The target is a DUF3284 domain-containing protein from Streptococcus. Its binding site spans helices bearing aromatic, aliphatic and basic side chains, together with neighbouring strands and loops.

Target sequence: MEVSERFAGCASNVYQTLLDLFKQDYQESTGKKIVDSQIRNGLHYQKKFGKRNENSVRVTVGEMISNHQYSVAISSNRGVQWLTYLCEDTGINEVRITYLEEYLPEGKLNGWNYKFMLPFMKKNLEKRMRLQIRKLAEFAKNKEVQ

The starting design is a 71-residue minibinder with three helices: MKEELLRLAELLFIIFGEPFSDDEDIEEANYLFDKIVESFIKNGKNLEELRNALDYAADEVIKKKGFYKFI

A model of the two together, with the target as the first chain:
């Protein structure tokens, strides 16, 4: 699934915002700080979730291209989900943000009317994805000094 | 029924959109779906009305979740 939209801003600021959000989550999950140079392909950590932190997933950094590509995988016993942001300067103070989401399910998702529900969920997943890139653009813009 | 629709929508986002679901999430989603379908049939409502109710519930979940999927 893919969404793409143009915003005021620049690719370097959007990319840096993604790295800052990653560092915040890394610190919340591990108790450790990292710097930008440590965020490279193969870095991973466990992320807990649920009301009592009873569940966990592995976050793994994928291919990173400075000021252009941010990619992570989220792995559980249910499968692997790839998240990719592409940031492309399209003009003076204009950036295109593309968000791609790939889910590689493992396990038993076939137990009920999956085929019936997926089309309506696709619509709502895309709506959520557009909100995500709009919020990212807002965060990147608000971080600009000027 | 609003609470059950909201919970079902939350579970559907987890099951279809995230690798975080477990067997309990799927079992709860099946239970809620069956319960909601039975209620709609009992009240003379059809599948399109169920889909519209779920779409509304999904909108509320999206507003609540924000953009924490950056990670």
């Amino acid at each position: 699934m893919e969404v793409s939209e143009r915003f005021a801003g620049c690719a370097s600021n959007v990319y840096q915002t993604l790295l800052d959000l990653f560092k915040q989550d890394y610190q919340e999950s591990t108790g450790k700080k990292i710097v930008d140079s440590q965020i490279r392909n193969g870095l991973h950590y466990q992320k807990k979730f649920g009301k009592r932190n009873e569940n966990s997933v592995r976050v793994t950094v994928g291919e990173m291209i400075s000021n252009h590509q941010y990619s992570v995988a989220i792995s559980s016993n249910r499968g692997v989900q790839w998240l990719t942001y592409l940031c492309e300067d399209t003009g003076i103070n204009e950036v295109r943000i593309t968000y791609l989401e790939e889910y590689l399910p493992e396990g038993k998702l076939n137990g009920w009317n999956y085929k019936f529900m997926l089309p309506f969920m696709k619509k709502n997943l895309e709506k959520r994805m557009r909100l995500q890139i709009r919020k990212l653009a807002e965060f990147a813009k608000n971080k600009e000094v000027q | 029924m609003k609470e059950e629709l909201l919970r079902l929508a939350e579970l559907l986002f987890i099951i279809f959109g995230e690798p975080f679901s477990d067997d309990e999430d799927i079992e709860e989603a099946n239970y809620l779906f069956d319960k909601i379908v039975e209620s709609f049939i009992k009240n003379g409502k059809n599948l399109e009305e169920l889909r519209n109710a779920l779409d509304y519930a999904a909108d509320e979940v999206i507003k609540k979740k924000g953009f924490y999927k950056f990670i």

All structures are computed rather than measured, so every effect on binding is a prediction. Each trial makes replacements in the best binder so far, called the parent.

## Trial 1: position 69

Predicted affinity for the p.Lys69Gln variant stays about the same, and the parent is retained. Lysine forms a salt bridge with target Glu101 but lies near the like-charged Arg128. Glutamine instead rests against target Leu83 and makes a backbone hydrogen bond with Tyr85. The lost attraction may be offset by relieved repulsion and new contacts.

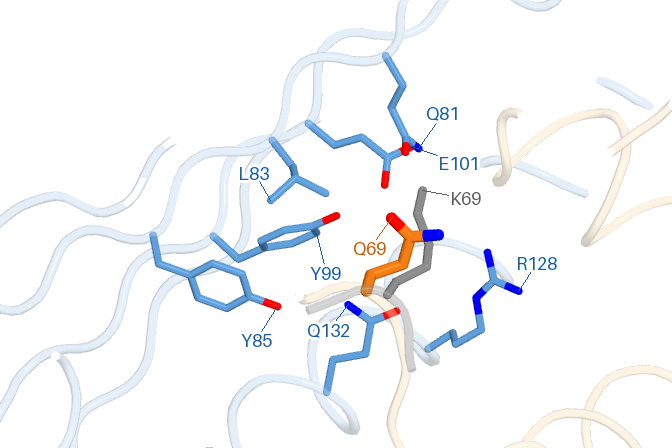
The p.Lys69Gln site, with the old side chain gray, the new one orange, and target residues including Leu83, Glu101 and Arg128 blue. Only one of the repeated predictions is pictured each time, with dashes for its possible hydrogen bonds; only those that persist from model to model count as bonds in the text.

## Trial 2: positions 21 and 62

The outcome for p.Ser21Ala with p.Ile62Leu is improved predicted binding, and both are carried forward. Alanine preserves the backbone hydrogen bond to target Arg78, while leucine, like isoleucine, lies against target Lys127, Arg128 and Leu131. These unchanged contacts do not explain the gain, although binder Leu50 and Arg51 now reach target Phe116.

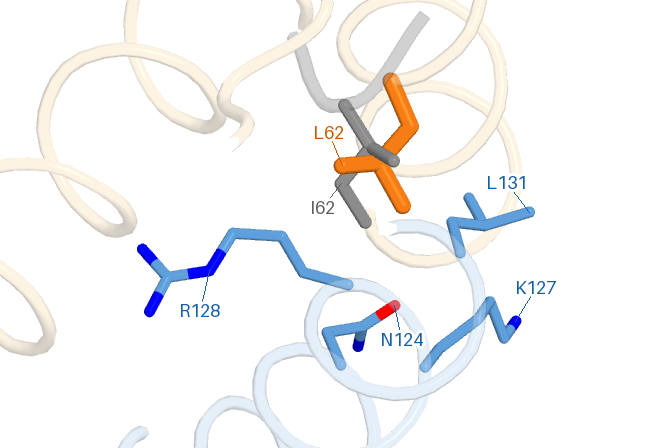
p.Ile62Leu beside target Lys127, Arg128 and Leu131.

## Trial 3: positions 47, 62 and 69

Modelling estimates that p.Leu47Lys, p.Leu62Met and p.Lys69Tyr together diminish binding, so the parent stands. Position 47 still meets target Phe116, but methionine loses target Leu131. Tyrosine gives up lysine's hydrogen bonds and its salt bridge to target Glu101. Either loss could contribute.

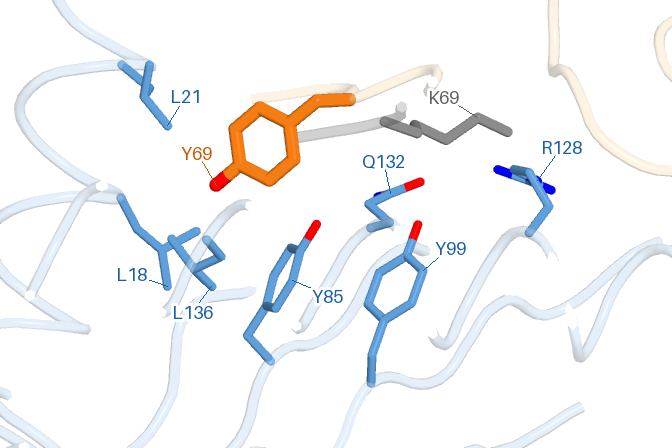
p.Lys69Tyr near target Tyr85, Arg128 and Gln132.

## Trial 4: position 55

With p.Asp55Ile, the binder is predicted to bind worse, and the replacement is dropped. Aspartate pairs with target Lys123, hydrogen-bonds to Asn124 and touches Phe120. Isoleucine only grazes the latter two, suggesting that this spot needs a polar partner.

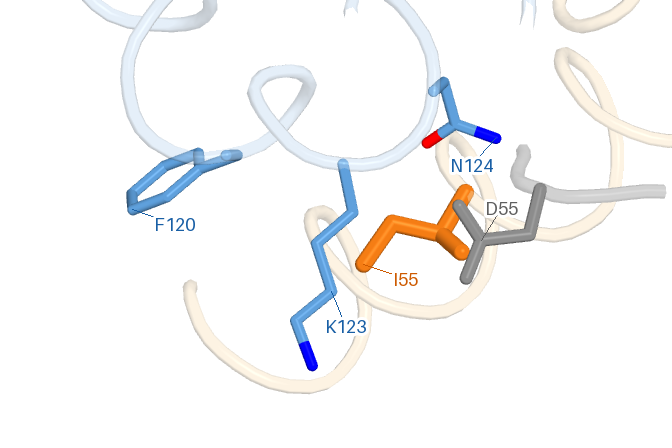
p.Asp55Ile with target Phe120, Lys123 and Asn124.

## Trial 5: positions 12, 34 and 54

Predicted affinity for the p.Leu12Phe, p.Asp34Lys and p.Leu54Ser variant goes down, leaving the parent in place. Both leucines contact target Phe120, whereas neither successor does, and position 34 loses only marginal contacts. Uncovering that aromatic ring is a plausible cause.

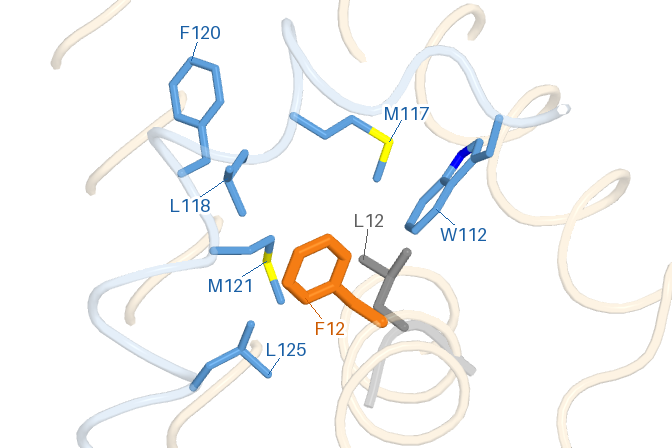
p.Leu12Phe among target Met117, Phe120, Met121 and Leu125.

## Trial 6: position 16

For p.Phe16His, the result is poorer predicted binding, and the parent is kept. Phenylalanine nestles among target Leu109, Tyr114, Met117 and Met121. Histidine retains only Met121 of these and adds Leu125. Its smaller, more polar ring probably suits this hydrophobic patch less well.

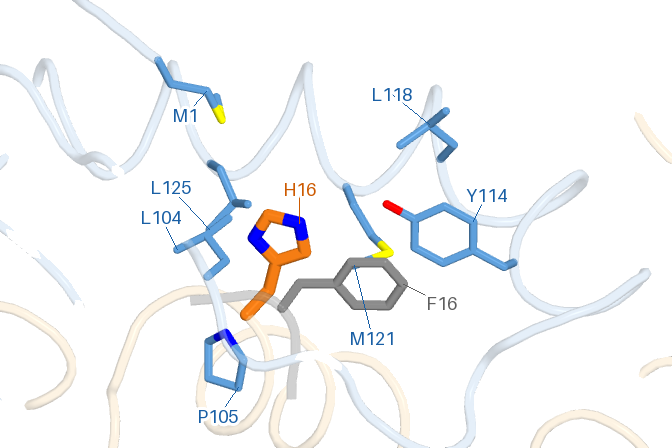
p.Phe16His near target Tyr114, Met121 and Leu125.

## Trial 7: position 12

The model estimates that p.Leu12Arg leaves binding essentially unchanged, and it is not adopted. Leucine touches target Met117, Phe120 and Met121, while arginine keeps only Met121. Binder Arg51 now reaches target Phe120, which may compensate.

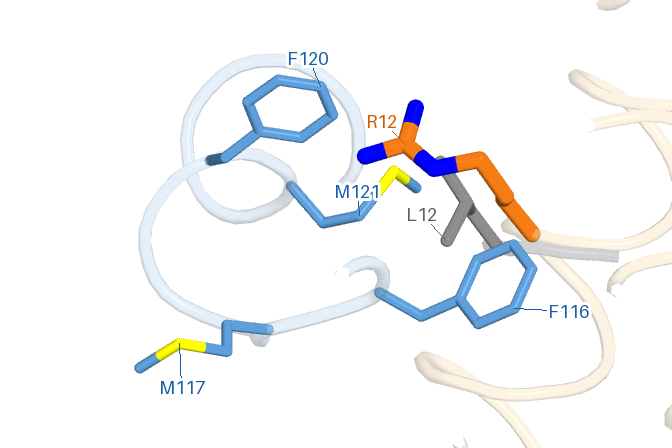
p.Leu12Arg beside target Met117, Phe120 and Met121.

## Trial 8: position 18

As for p.Glu18Thr, the design ends up binding better in the model and becomes the parent. This loop residue trades a salt bridge with target Arg128 for a backbone hydrogen bond with Tyr103. Binder Leu12, Ala29 and Asn30 also gain contacts with target Trp112, so the benefit may come from a wider adjustment of the interface.

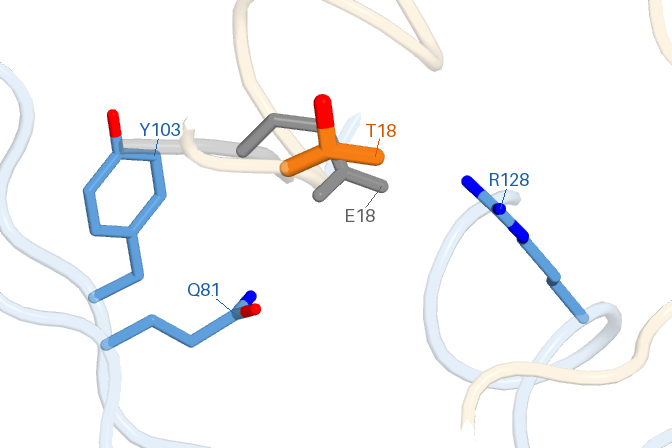
p.Glu18Thr with target Gln81, Tyr103 and Arg128.

## Trial 9: positions 18, 55 and 62

Predicted affinity for the p.Thr18Leu, p.Asp55Gln and p.Leu62Asp variant falls sharply, and it is discarded. Position 18 loses its bond to target Tyr103, and position 55 its salt bridge to target Lys123. Binder Asp62 pairs with target Arg128 but surrenders leucine's packing. The new charge pair apparently cannot repay the combined losses.

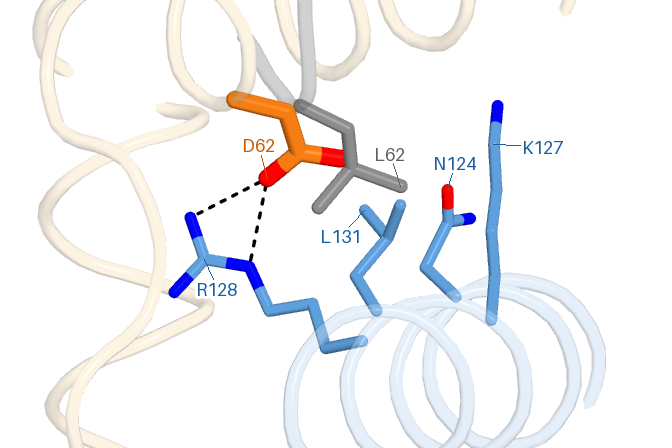
p.Leu62Asp near target Lys127, Arg128 and Leu131.

## Trial 10: positions 16, 18 and 62

Combining p.Phe16Tyr, p.Thr18Gln and p.Leu62Gln gives much poorer predicted binding, so the parent remains. Tyrosine keeps phenylalanine's contacts and adds target Tyr114. However, binder Gln18 loses the bond to target Tyr103, and binder Gln62 retains only target Leu131. The glutamines look the likelier causes, though neither is tested alone.

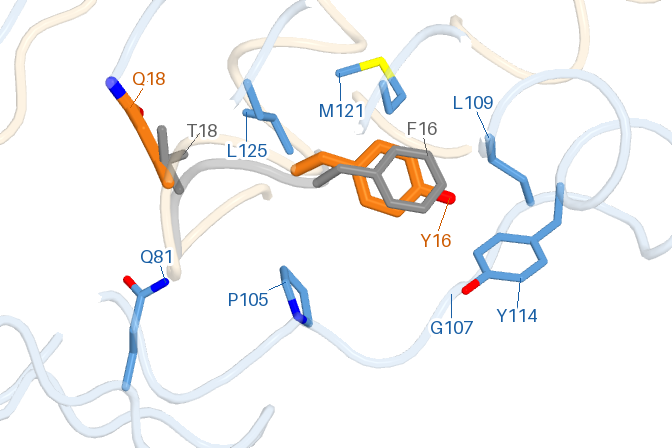
p.Phe16Tyr and p.Thr18Gln with target Gln81, Leu109, Tyr114 and Met121.

## Trial 11: positions 20, 30 and 69

Modelling indicates that p.Phe20Asn, p.Asn30Lys and p.Lys69Gln together boost binding, and all enter the parent. Position 20 keeps target Phe49 but releases Lys47 and Val57. Position 30 still leans on target Trp112, without its hydrogen bond. Glutamine exchanges the salt bridge to target Glu101 for contact with Leu83 and a backbone hydrogen bond with Gln132. Since p.Lys69Gln alone is about neutral in the starting design, the source of the gain is unresolved.

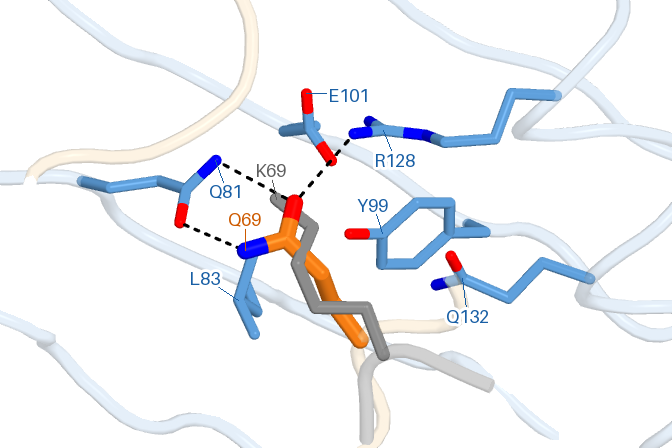
p.Lys69Gln among target Gln81, Leu83, Glu101 and Gln132.

## Trial 12: position 62

With p.Leu62Tyr, the binder is expected to bind far worse, and leucine stays. Tyrosine keeps target Arg128 and Leu131 but loses Lys127, while binder Leu12 and Phe13 both lose target Met121. The bulky ring may disturb the seating of the binder's first helix.

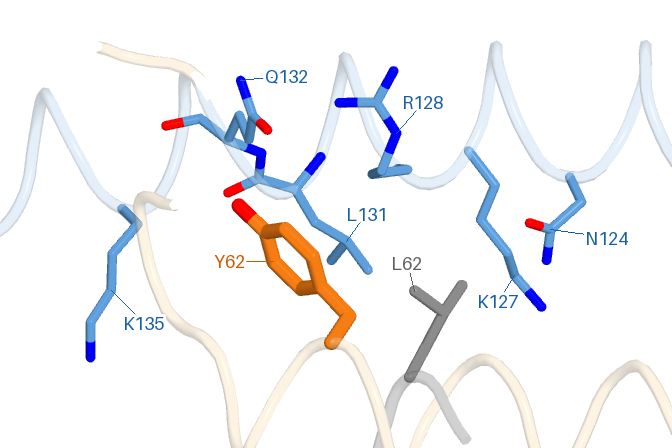
p.Leu62Tyr beside target Lys127, Arg128 and Leu131.

## Trial 13: positions 54 and 58

Predicted affinity for the p.Leu54Gly and p.Ala58Met variant drops steeply, and neither is kept. Glycine removes leucine's contact with target Phe120 and may destabilize the binder's third helix. Methionine keeps target Asn124 and reaches Met121, perhaps displacing binder Phe13, which loses its own contact with Met121.

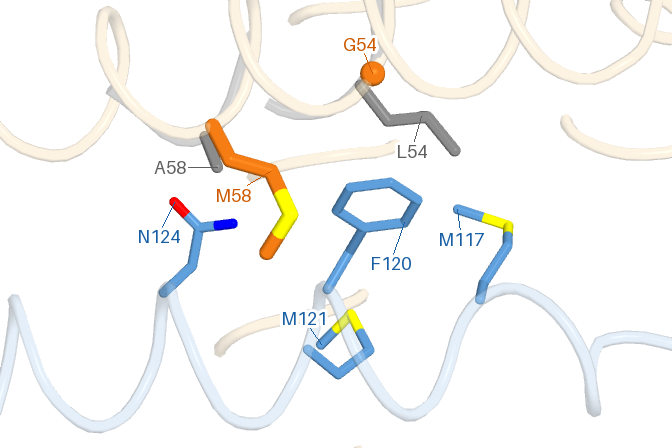
p.Leu54Gly and p.Ala58Met with target Phe120, Met121 and Asn124.

## Trial 14: positions 33, 50 and 59

The net effect of p.Phe33Ile, p.Leu50His and p.Asp59Ala is poorer predicted binding, so the parent is unchanged. Positions 33 and 50 both withdraw from target Phe116, and alanine cannot maintain the salt bridge to target Lys127. The hydrophobic and electrostatic losses cannot be separated here.

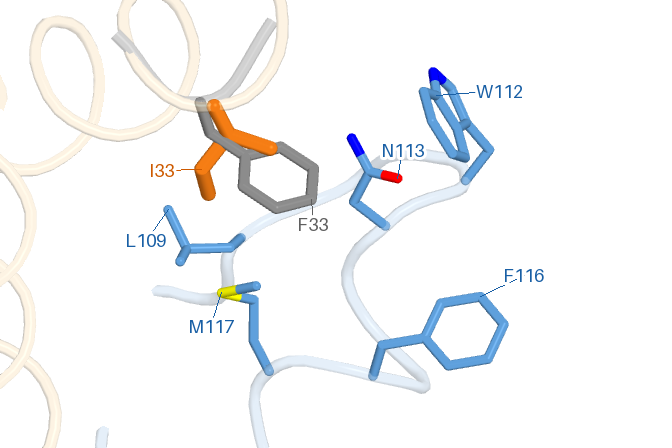
p.Phe33Ile near target Asn113, Phe116 and Met117.

## Trial 15: positions 51 and 71

The model estimates that p.Arg51Phe with p.Ile71Val strengthens binding, and the pair is carried forward. Where arginine touches only target Phe116, phenylalanine also covers Met117 and Phe120. Valine keeps target Phe22 and Asp25 but loses Val59. Broader hydrophobic packing is a plausible explanation, although neither replacement is isolated.

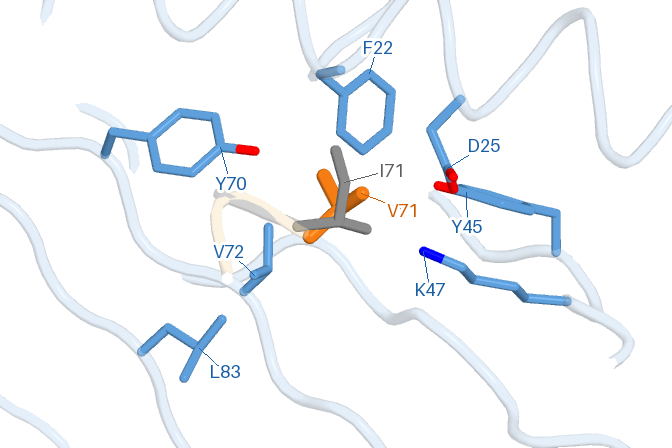
p.Ile71Val beside target Phe22, Asp25 and Lys47.

## Trial 16: positions 13, 33 and 62

As for p.Phe13Val, p.Phe33Ile and p.Leu62Ile, the design ends up binding far worse in the model and is set aside. Position 13 loses its close packing against target Asn124 and Leu125, as does position 62 against target Lys127, Arg128 and Leu131. Position 33 exchanges target Met117 for Phe116. These β-branched side chains may reach the target's helical surface less effectively.

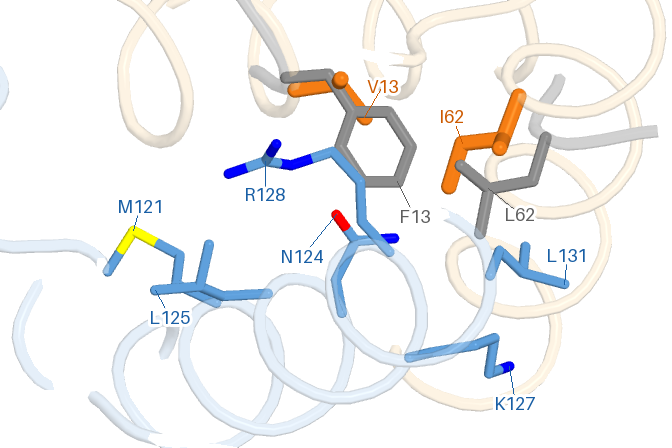
p.Phe13Val and p.Leu62Ile with target Asn124, Leu125, Arg128 and Leu131.

## The resulting design

The best design comes from trial 15 and has this sequence: MKEELLRLAELLFIIFGTPNADDEDIEEAKYLFDKIVESFIKNGKNLEELFNALDYAADEVLKKKGFYQFV

It carries p.Glu18Thr, p.Phe20Asn, p.Ser21Ala, p.Asn30Lys, p.Arg51Phe, p.Ile62Leu, p.Lys69Gln and p.Ile71Val. It is predicted to bind far better than the starting design, with a confidently modelled interface.

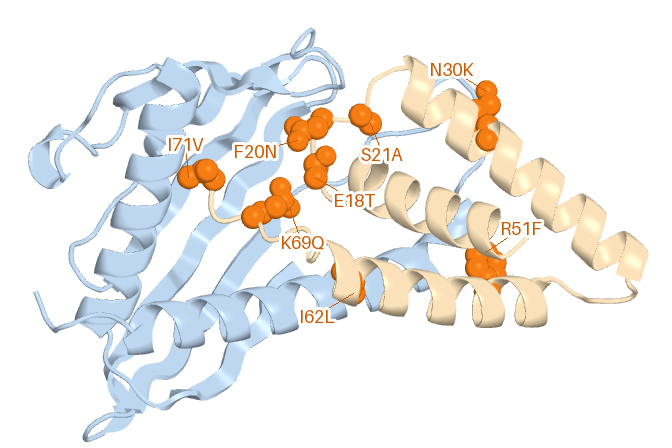
The final complex, with the target pale blue, the binder pale orange, and side chains differing from the start as orange spheres.

The predictions favor hydrophobic coverage of the target from Leu109 to Leu131, supplied by phenylalanine at binder positions 13, 16, 33 and 51 and leucine at 54 and 62. Alongside these, binder Asp55 and Asp59 complement target Lys123 and Lys127. Single replacements support binder Phe16, Asp55 and Leu62, as well as threonine over glutamate at 18, while the other preferences rest on combined changes. The binder's tail adds hydrogen bonds through Gln69 and packing through Tyr68, Phe70 and Val71, although positions 68 and 70 are never varied.

Binder position 12 tolerates arginine, but the predictions disfavor histidine at 16, isoleucine at 55 and especially tyrosine at 62. Less directly, they also argue against polar residues at 62 and smaller side chains at 13, 33 and 54.